# Substitutions in a minibinder against catechol 2,3-dioxygenase

The target is catechol 2,3-dioxygenase from *Actinacidiphila glaucinigra*.

Target sequence: MPHRSRIPRVLIKDGVMDYSIEVMIVPVTDVDRSSAFYTERAGFALDVDYAPADGFRVVQLTPPGSACSVQIGVGLTDAVPGSLRNLHLVVDDVERARRELAERGVAVGEVRHKWPVGEWRGGFRPGVDPERRDYASFVGFADPDGNTWVVQERGFHRAA

Starting binder sequence: MSEARKAYTEFLRKNPDLAGLLFQLPREKIKKAQARIFKVLAKGLPEEEARREARKIIEEVAAE

The predicted pose of the binder on its target:
Amino acid sequence: MPHRSRIPRVLIKDGVMDYSIEVMIVPVTDVDRSSAFYTERAGFALDVDYAPADGFRVVQLTPPGSACSVQIGVGLTDAVPGSLRNLHLVVDDVERARRELAERGVAVGEVRHKWPVGEWRGGFRPGVDPERRDYASFVGFADPDGNTWVVQERGFHRAA
Amino acid sequence: MSEARKAYTEFLRKNPDLAGLLFQLPREKIKKAQARIFKVLAKGLPEEEARREARKIIEEVAAE
């Protein structure tokens, strides 16, 4: 009776809504300055700049390969400019990401990795994780208003 | 890229109706329209002609 014991996926999935985070608002003081930083320094793509009325402007910026976008603007949020901490980007090579950011003029921090891995309690050591384990290696940077980002490595693949 | 980004930003700010149409699209469609709009802006067309071409691009991509 092998097929009779199999429960169709549809029946197992009932009752839980699927969500996606599609947009995050990043609070900034100077939309043009921040747009230039994110596009020219951080390498995000500019999607739209929409300003239909005084006191309202949306600039949407998308990290390459991301399903989630960032919005900066006027009238979007009452959060204090520069108040966000540890927004996460995920890349497949944190050392390459650091080099590219630094070459574009971002004041990027040093690479560090979780230590000890097995009982991690928030500690770090310098450099990439020796085994390049997923989510273990980081580098940080800040935007012009002080919102902070962390670039975290997943899916590192050594060249053949 | 700074010059292309600046031209695109200024074009959208001068044309909030077009920016609004783009804003309603899924991100993947925005990227498709943007690539074609960059080419239109690089031609240096008169503003009204660039506007008509960009609107056509946005409407075509939206209908896909």

Every structure and binding outcome here comes from computation rather than experiment.

1. Which way does Arg5Gln/Tyr8His, in the binder's first helix, shift affinity for the target? Downward, by prediction. In the starting design, Arg5 hydrogen-bonds to target Thr39 and forms a salt bridge with target Glu40, while Tyr8 lies against target Leu46 and Asp47 and hydrogen-bonds to the latter's backbone. The shorter replacements may not reach these partners, but the variant cannot be placed reliably, and neither substitution can be blamed alone. The start remains the working design.

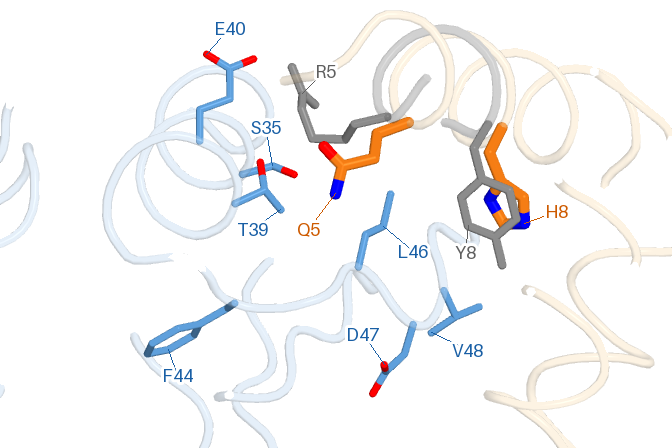
Arg5Gln/Tyr8His near target Thr39, Glu40, Leu46 and Asp47, with old side chains in gray, new ones in orange and target residues in blue. Throughout, dashed lines are the polar contacts of just the one model drawn; the text goes by what most predictions agree on, which may be fewer bonds.

2. Is binding lower or higher after Gln34Ile? Predicted binding is lower. From the binder's third helix, Gln34 hydrogen-bonds to the backbone of target Leu46, part of a strand. The variant has no dependable bound structure, but an isoleucine side chain cannot make that bond, which may explain the loss.

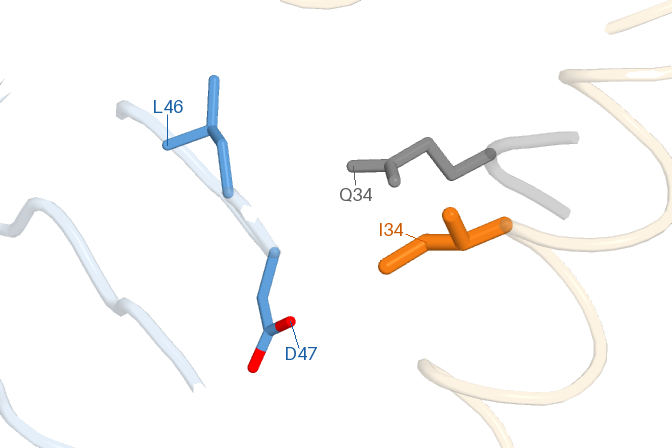
Gln34Ile beside target Leu46 and Asp47.

3. What is the expected affinity change for Arg5His/Phe23Gly? A decrease. Besides replacing the arginine that pairs with target Glu40, this removes a second-helix ring that covers target Val48, Tyr50 and Val58. Glycine offers that hydrophobic patch no side chain and can loosen a helix. Either substitution could be responsible, and the variant's own contacts are uncertain.

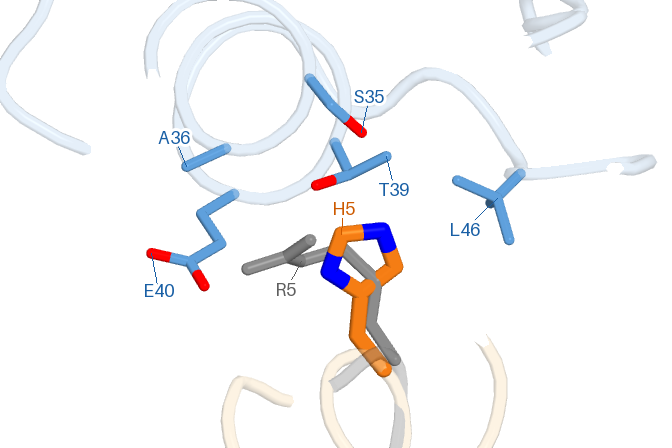
Arg5His near target Thr39, Glu40 and Leu46, with the variant laid onto the earlier design's pose.

4. Will the target be bound less tightly after Ile30Glu? Yes, less tightly, according to the prediction. Ile30, in the binder's third helix, rests on target Asp47 and Val48. No clear binding arrangement emerges for the variant, but glutamate would plausibly give up hydrophobic contact with the valine while bringing a negative charge close to the aspartate.

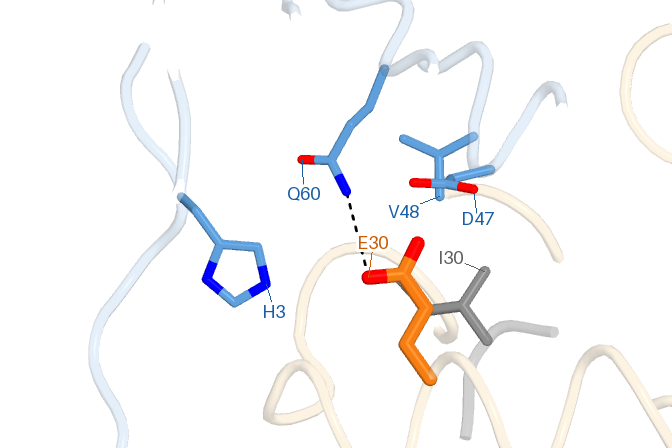
Ile30Glu with target Asp47, Val48 and Gln60.

5. Does Thr9Val make the association with the target less stable? No, the modelled association becomes more stable. Thr9, in the binder's first helix, only grazes target Leu46 and Asp49, whereas Val9 settles against both. Valine has nearly the same shape, with a methyl in place of the hydroxyl, and probably makes a better neighbor for the leucine. Thr9Val joins the working design.

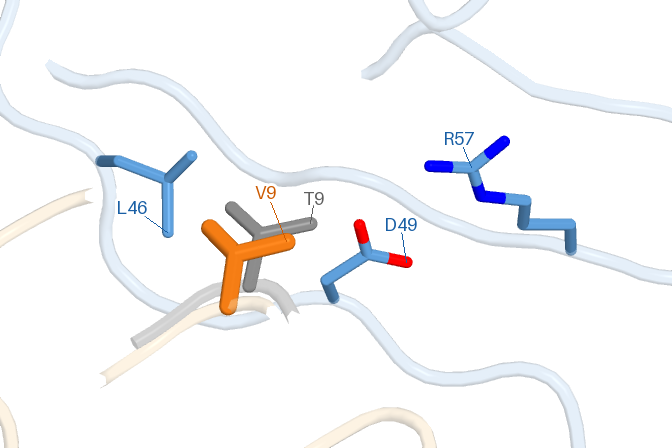
Thr9Val with target Leu46, Asp49 and Arg57.

6. Does Arg27Met/Ile30Trp strengthen or weaken the complex? It is predicted to weaken it greatly. In the working design's third helix, Arg27 forms a salt bridge with target Glu22, touches target Thr62, and hydrogen-bonds to the target's Ser69 and Ala67 backbone. Methionine cannot reproduce those polar links, and tryptophan may be too bulky for Ile30's place against target Asp47 and Val48. The variant yields no trustworthy structure, and the two effects cannot be separated.

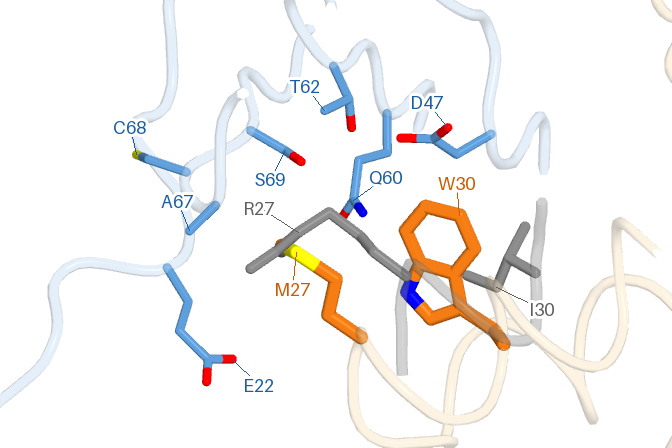
Arg27Met/Ile30Trp among target Glu22, Asp47, Thr62, Ala67 and Ser69.

7. In which direction does Ala35Arg/Ala63Ser move affinity? Downward; computed affinity drops. These binder positions, in the third and fourth helices, make no lasting contact with the target before or after. Binder Ile30 does lose its contact with target Val48, which suggests an indirect effect, but the contacts do not reveal its cause.

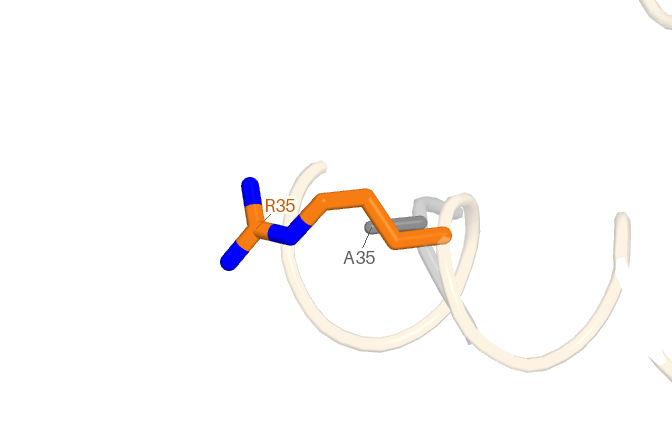
Ala35Arg, with no target residue close enough to be drawn.

8. Is binding lower or higher with Phe23Leu/Arg27Leu? Much higher, the prediction says. Binder Leu23 keeps the phenylalanine's contacts with target Val48, Tyr50 and Val58. Binder Leu27 gives up the arginine's salt bridge and hydrogen bonds and sits against target Thr62 and Ala67. Compact nonpolar side chains may fit this surface better, though the credit belongs to the pair. Both substitutions are carried forward.

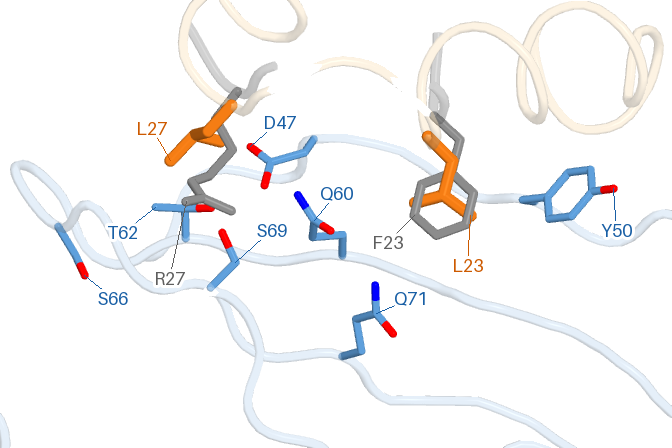
Phe23Leu/Arg27Leu near target Tyr50, Gln60, Thr62 and Ser69.

9. What change in affinity is expected from Glu10Lys/Gln34Lys? An increase. Binder Lys34 preserves the glutamine's hydrogen bond to the backbone of target Leu46, position 10 still has no stable target contact, and binder Leu22 gains a contact with target Val48. Both substitutions make the binder more positive, which may suit a site containing several acidic residues. Neither is tested alone, and both enter the working design.

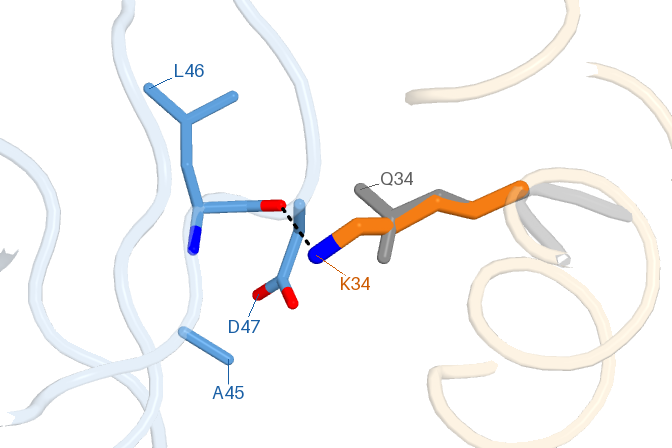
Gln34Lys beside target Ala45, Leu46 and Asp47.

10. Will the target be held less tightly after Arg13Lys/Pro26Ser? Yes, a looser hold is predicted. In the binder's first helix, Lys13 keeps the arginine's salt bridge to target Asp32 and stays near the like-charged target Arg57, but no longer leans on target Asp49. Binder loop position 26 has no persistent target contact either way, while binder Leu23 loses target Val48. The lost packing could matter, as could a more flexible loop without proline.

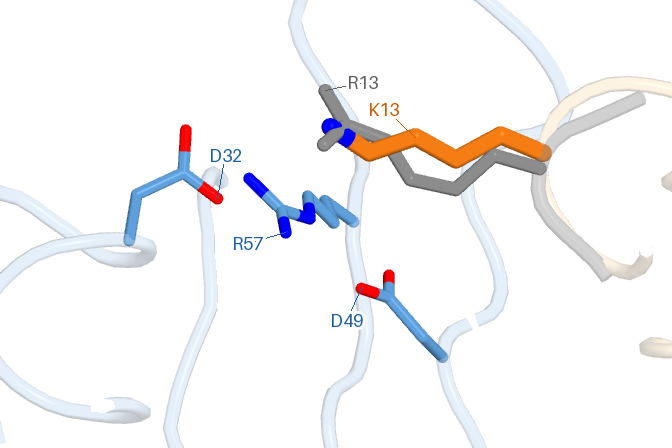
Arg13Lys with target Asp32, Asp49 and Arg57.

11. Does Lys34Val make the association less stable? Yes, it is computed to be less stable. Valine touches target Asp47 but cannot supply the lysine's hydrogen bond to the backbone of target Leu46. Binder Val9 also loses contact with that leucine, although binder Leu12 gains target Asp49. Together with Gln34Ile, this suggests that position 34 needs a long hydrogen-bond donor.

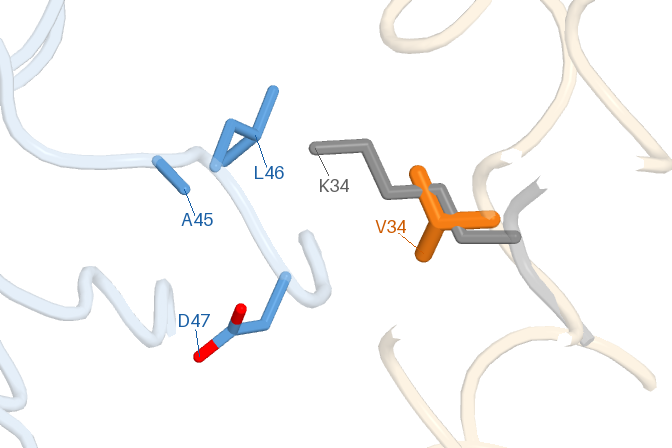
Lys34Val beside target Ala45, Leu46 and Asp47.

12. Does Arg5Glu/Lys43Arg strengthen or weaken the complex? It does neither, by prediction. Binder Arg5 now rests on target Thr39 and Leu46 without its original salt bridge, and Glu5 merely brushes the leucine. Binder position 43, in the third helix, has no regular partner on the target in either form. The absence of that salt bridge may be why a charge reversal is tolerated. The working design stays as it is.

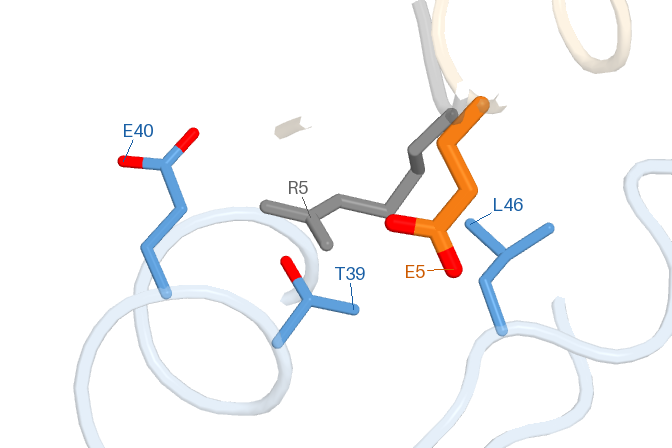
Arg5Glu near target Thr39, Glu40 and Leu46.

13. Which way does Leu12Ile/Gly20Ser shift affinity? Sharply downward in the model. Binder Leu12, in the first helix, contacts target Val48, whereas Ile12 meets target Asp49. In the second helix, Ser20 presses on target Tyr50, which glycine hardly reached, and binder Pro16 joins it there. Meanwhile binder Arg5 loses target Thr39, and binder Tyr8 loses target Leu46. The pair may shift the binder at the expense of its first helix.

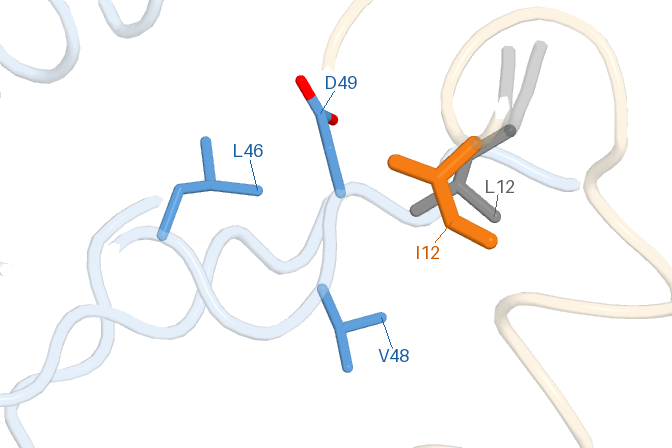
Leu12Ile with target Leu46, Val48 and Asp49.

14. Is binding lower or higher after Leu27Met/Lys31Ser? It is expected to be lower. Binder Leu27 here contacts target Ala67, and methionine extends this to target Thr62 and Ser66. One helical turn along, Ser31 loses the lysine's faint contact with target Ser66. The broader contact does not explain the drop; methionine's flexibility or the lost positive charge might.

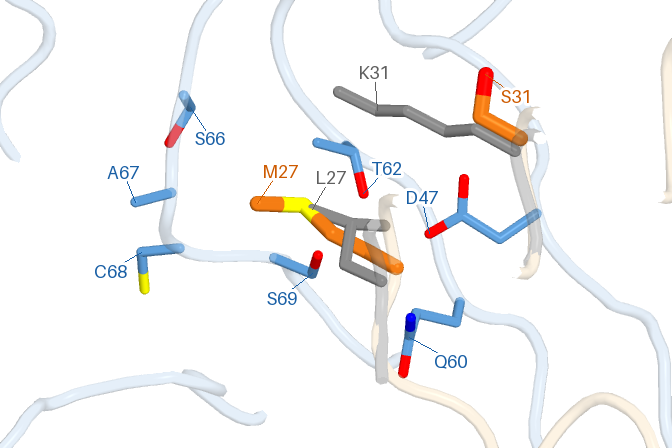
Leu27Met/Lys31Ser near target Thr62, Ser66 and Ala67.

15. What is the expected affinity change for Arg13His? None to speak of. Histidine loses the salt bridge to target Asp32, but it stays against target Asp49, adds a hydrogen bond to it, and removes the like charge near target Arg57. These effects plausibly cancel, and the working design keeps Arg13.

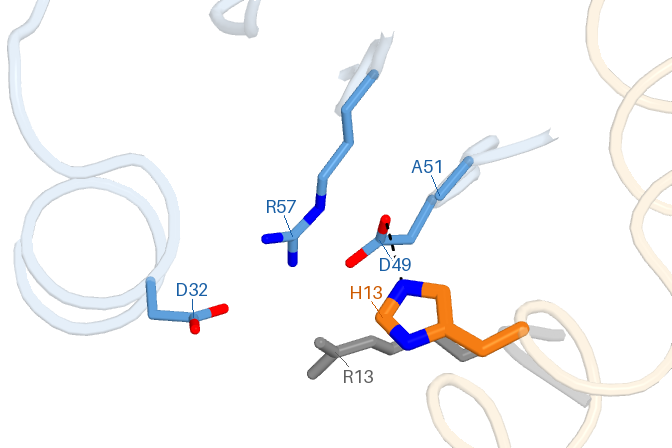
Arg13His with target Asp32, Asp49 and Arg57.

16. Will the target be bound less tightly after Ala19Trp/Leu27Thr? Yes, far less tightly in the prediction. Binder Ala19, in the second helix, sits against target Tyr50, where tryptophan may not fit. Threonine is shorter and more polar than the leucine that meets target Ala67. Either could contribute, and the variant's position on the target is too uncertain to show its contacts.

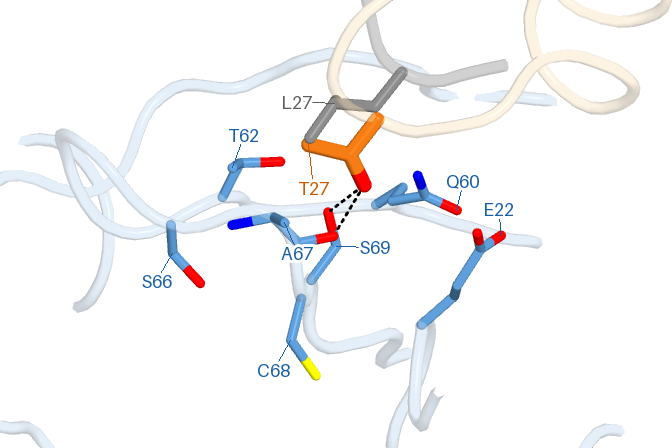
Leu27Thr near target Thr62, Ser66 and Ala67.

The best design in the series is the working design from step 9, which carries Thr9Val/Glu10Lys/Phe23Leu/Arg27Leu/Gln34Lys. It is predicted to bind far better than the start, and its interface is modelled with confidence.

Final binder sequence: MSEARKAYVKFLRKNPDLAGLLLQLPLEKIKKAKARIFKVLAKGLPEEEARREARKIIEEVAAE

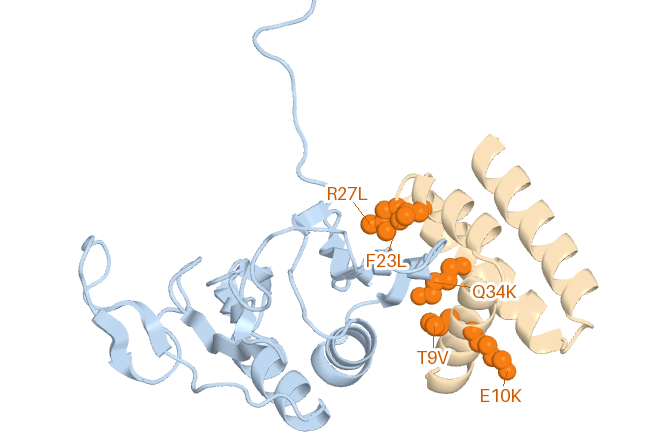
The whole final complex, with the target in pale blue, the binder in pale orange and the side chains that differ from the start as orange spheres.

The predictions favor a binder that covers the target's strand from Leu46 to Tyr50 with mostly nonpolar side chains. Binder Tyr8 and Val9 meet target Leu46, while binder Leu12, Leu22, Leu23 and Ile30 gather around target Val48. Binder Ala19 and Leu23 lie against target Tyr50, and binder Leu27 reaches the target loop at Ala67. Single substitutions support valine over threonine at position 9 and isoleucine over glutamate at 30; the leucines at 23 and 27 are supported as a pair.

The favored design also hydrogen-bonds to that strand's backbone, through binder Tyr8 to target Asp47 and binder Lys34 to target Leu46. Position 34 appears to need a donor such as lysine or glutamine. Binder position 13 accepts arginine or histidine, both of which contact target Asp49, and position 5 looks tolerant in the final design.

The predictions argue against an acidic residue at binder position 30 and against valine or isoleucine at 34. On the less certain evidence of paired substitutions, they also discourage tryptophan at 19 or 30, glycine at 23, methionine or threonine at 27, histidine at 8, and isoleucine at 12 combined with serine at 20.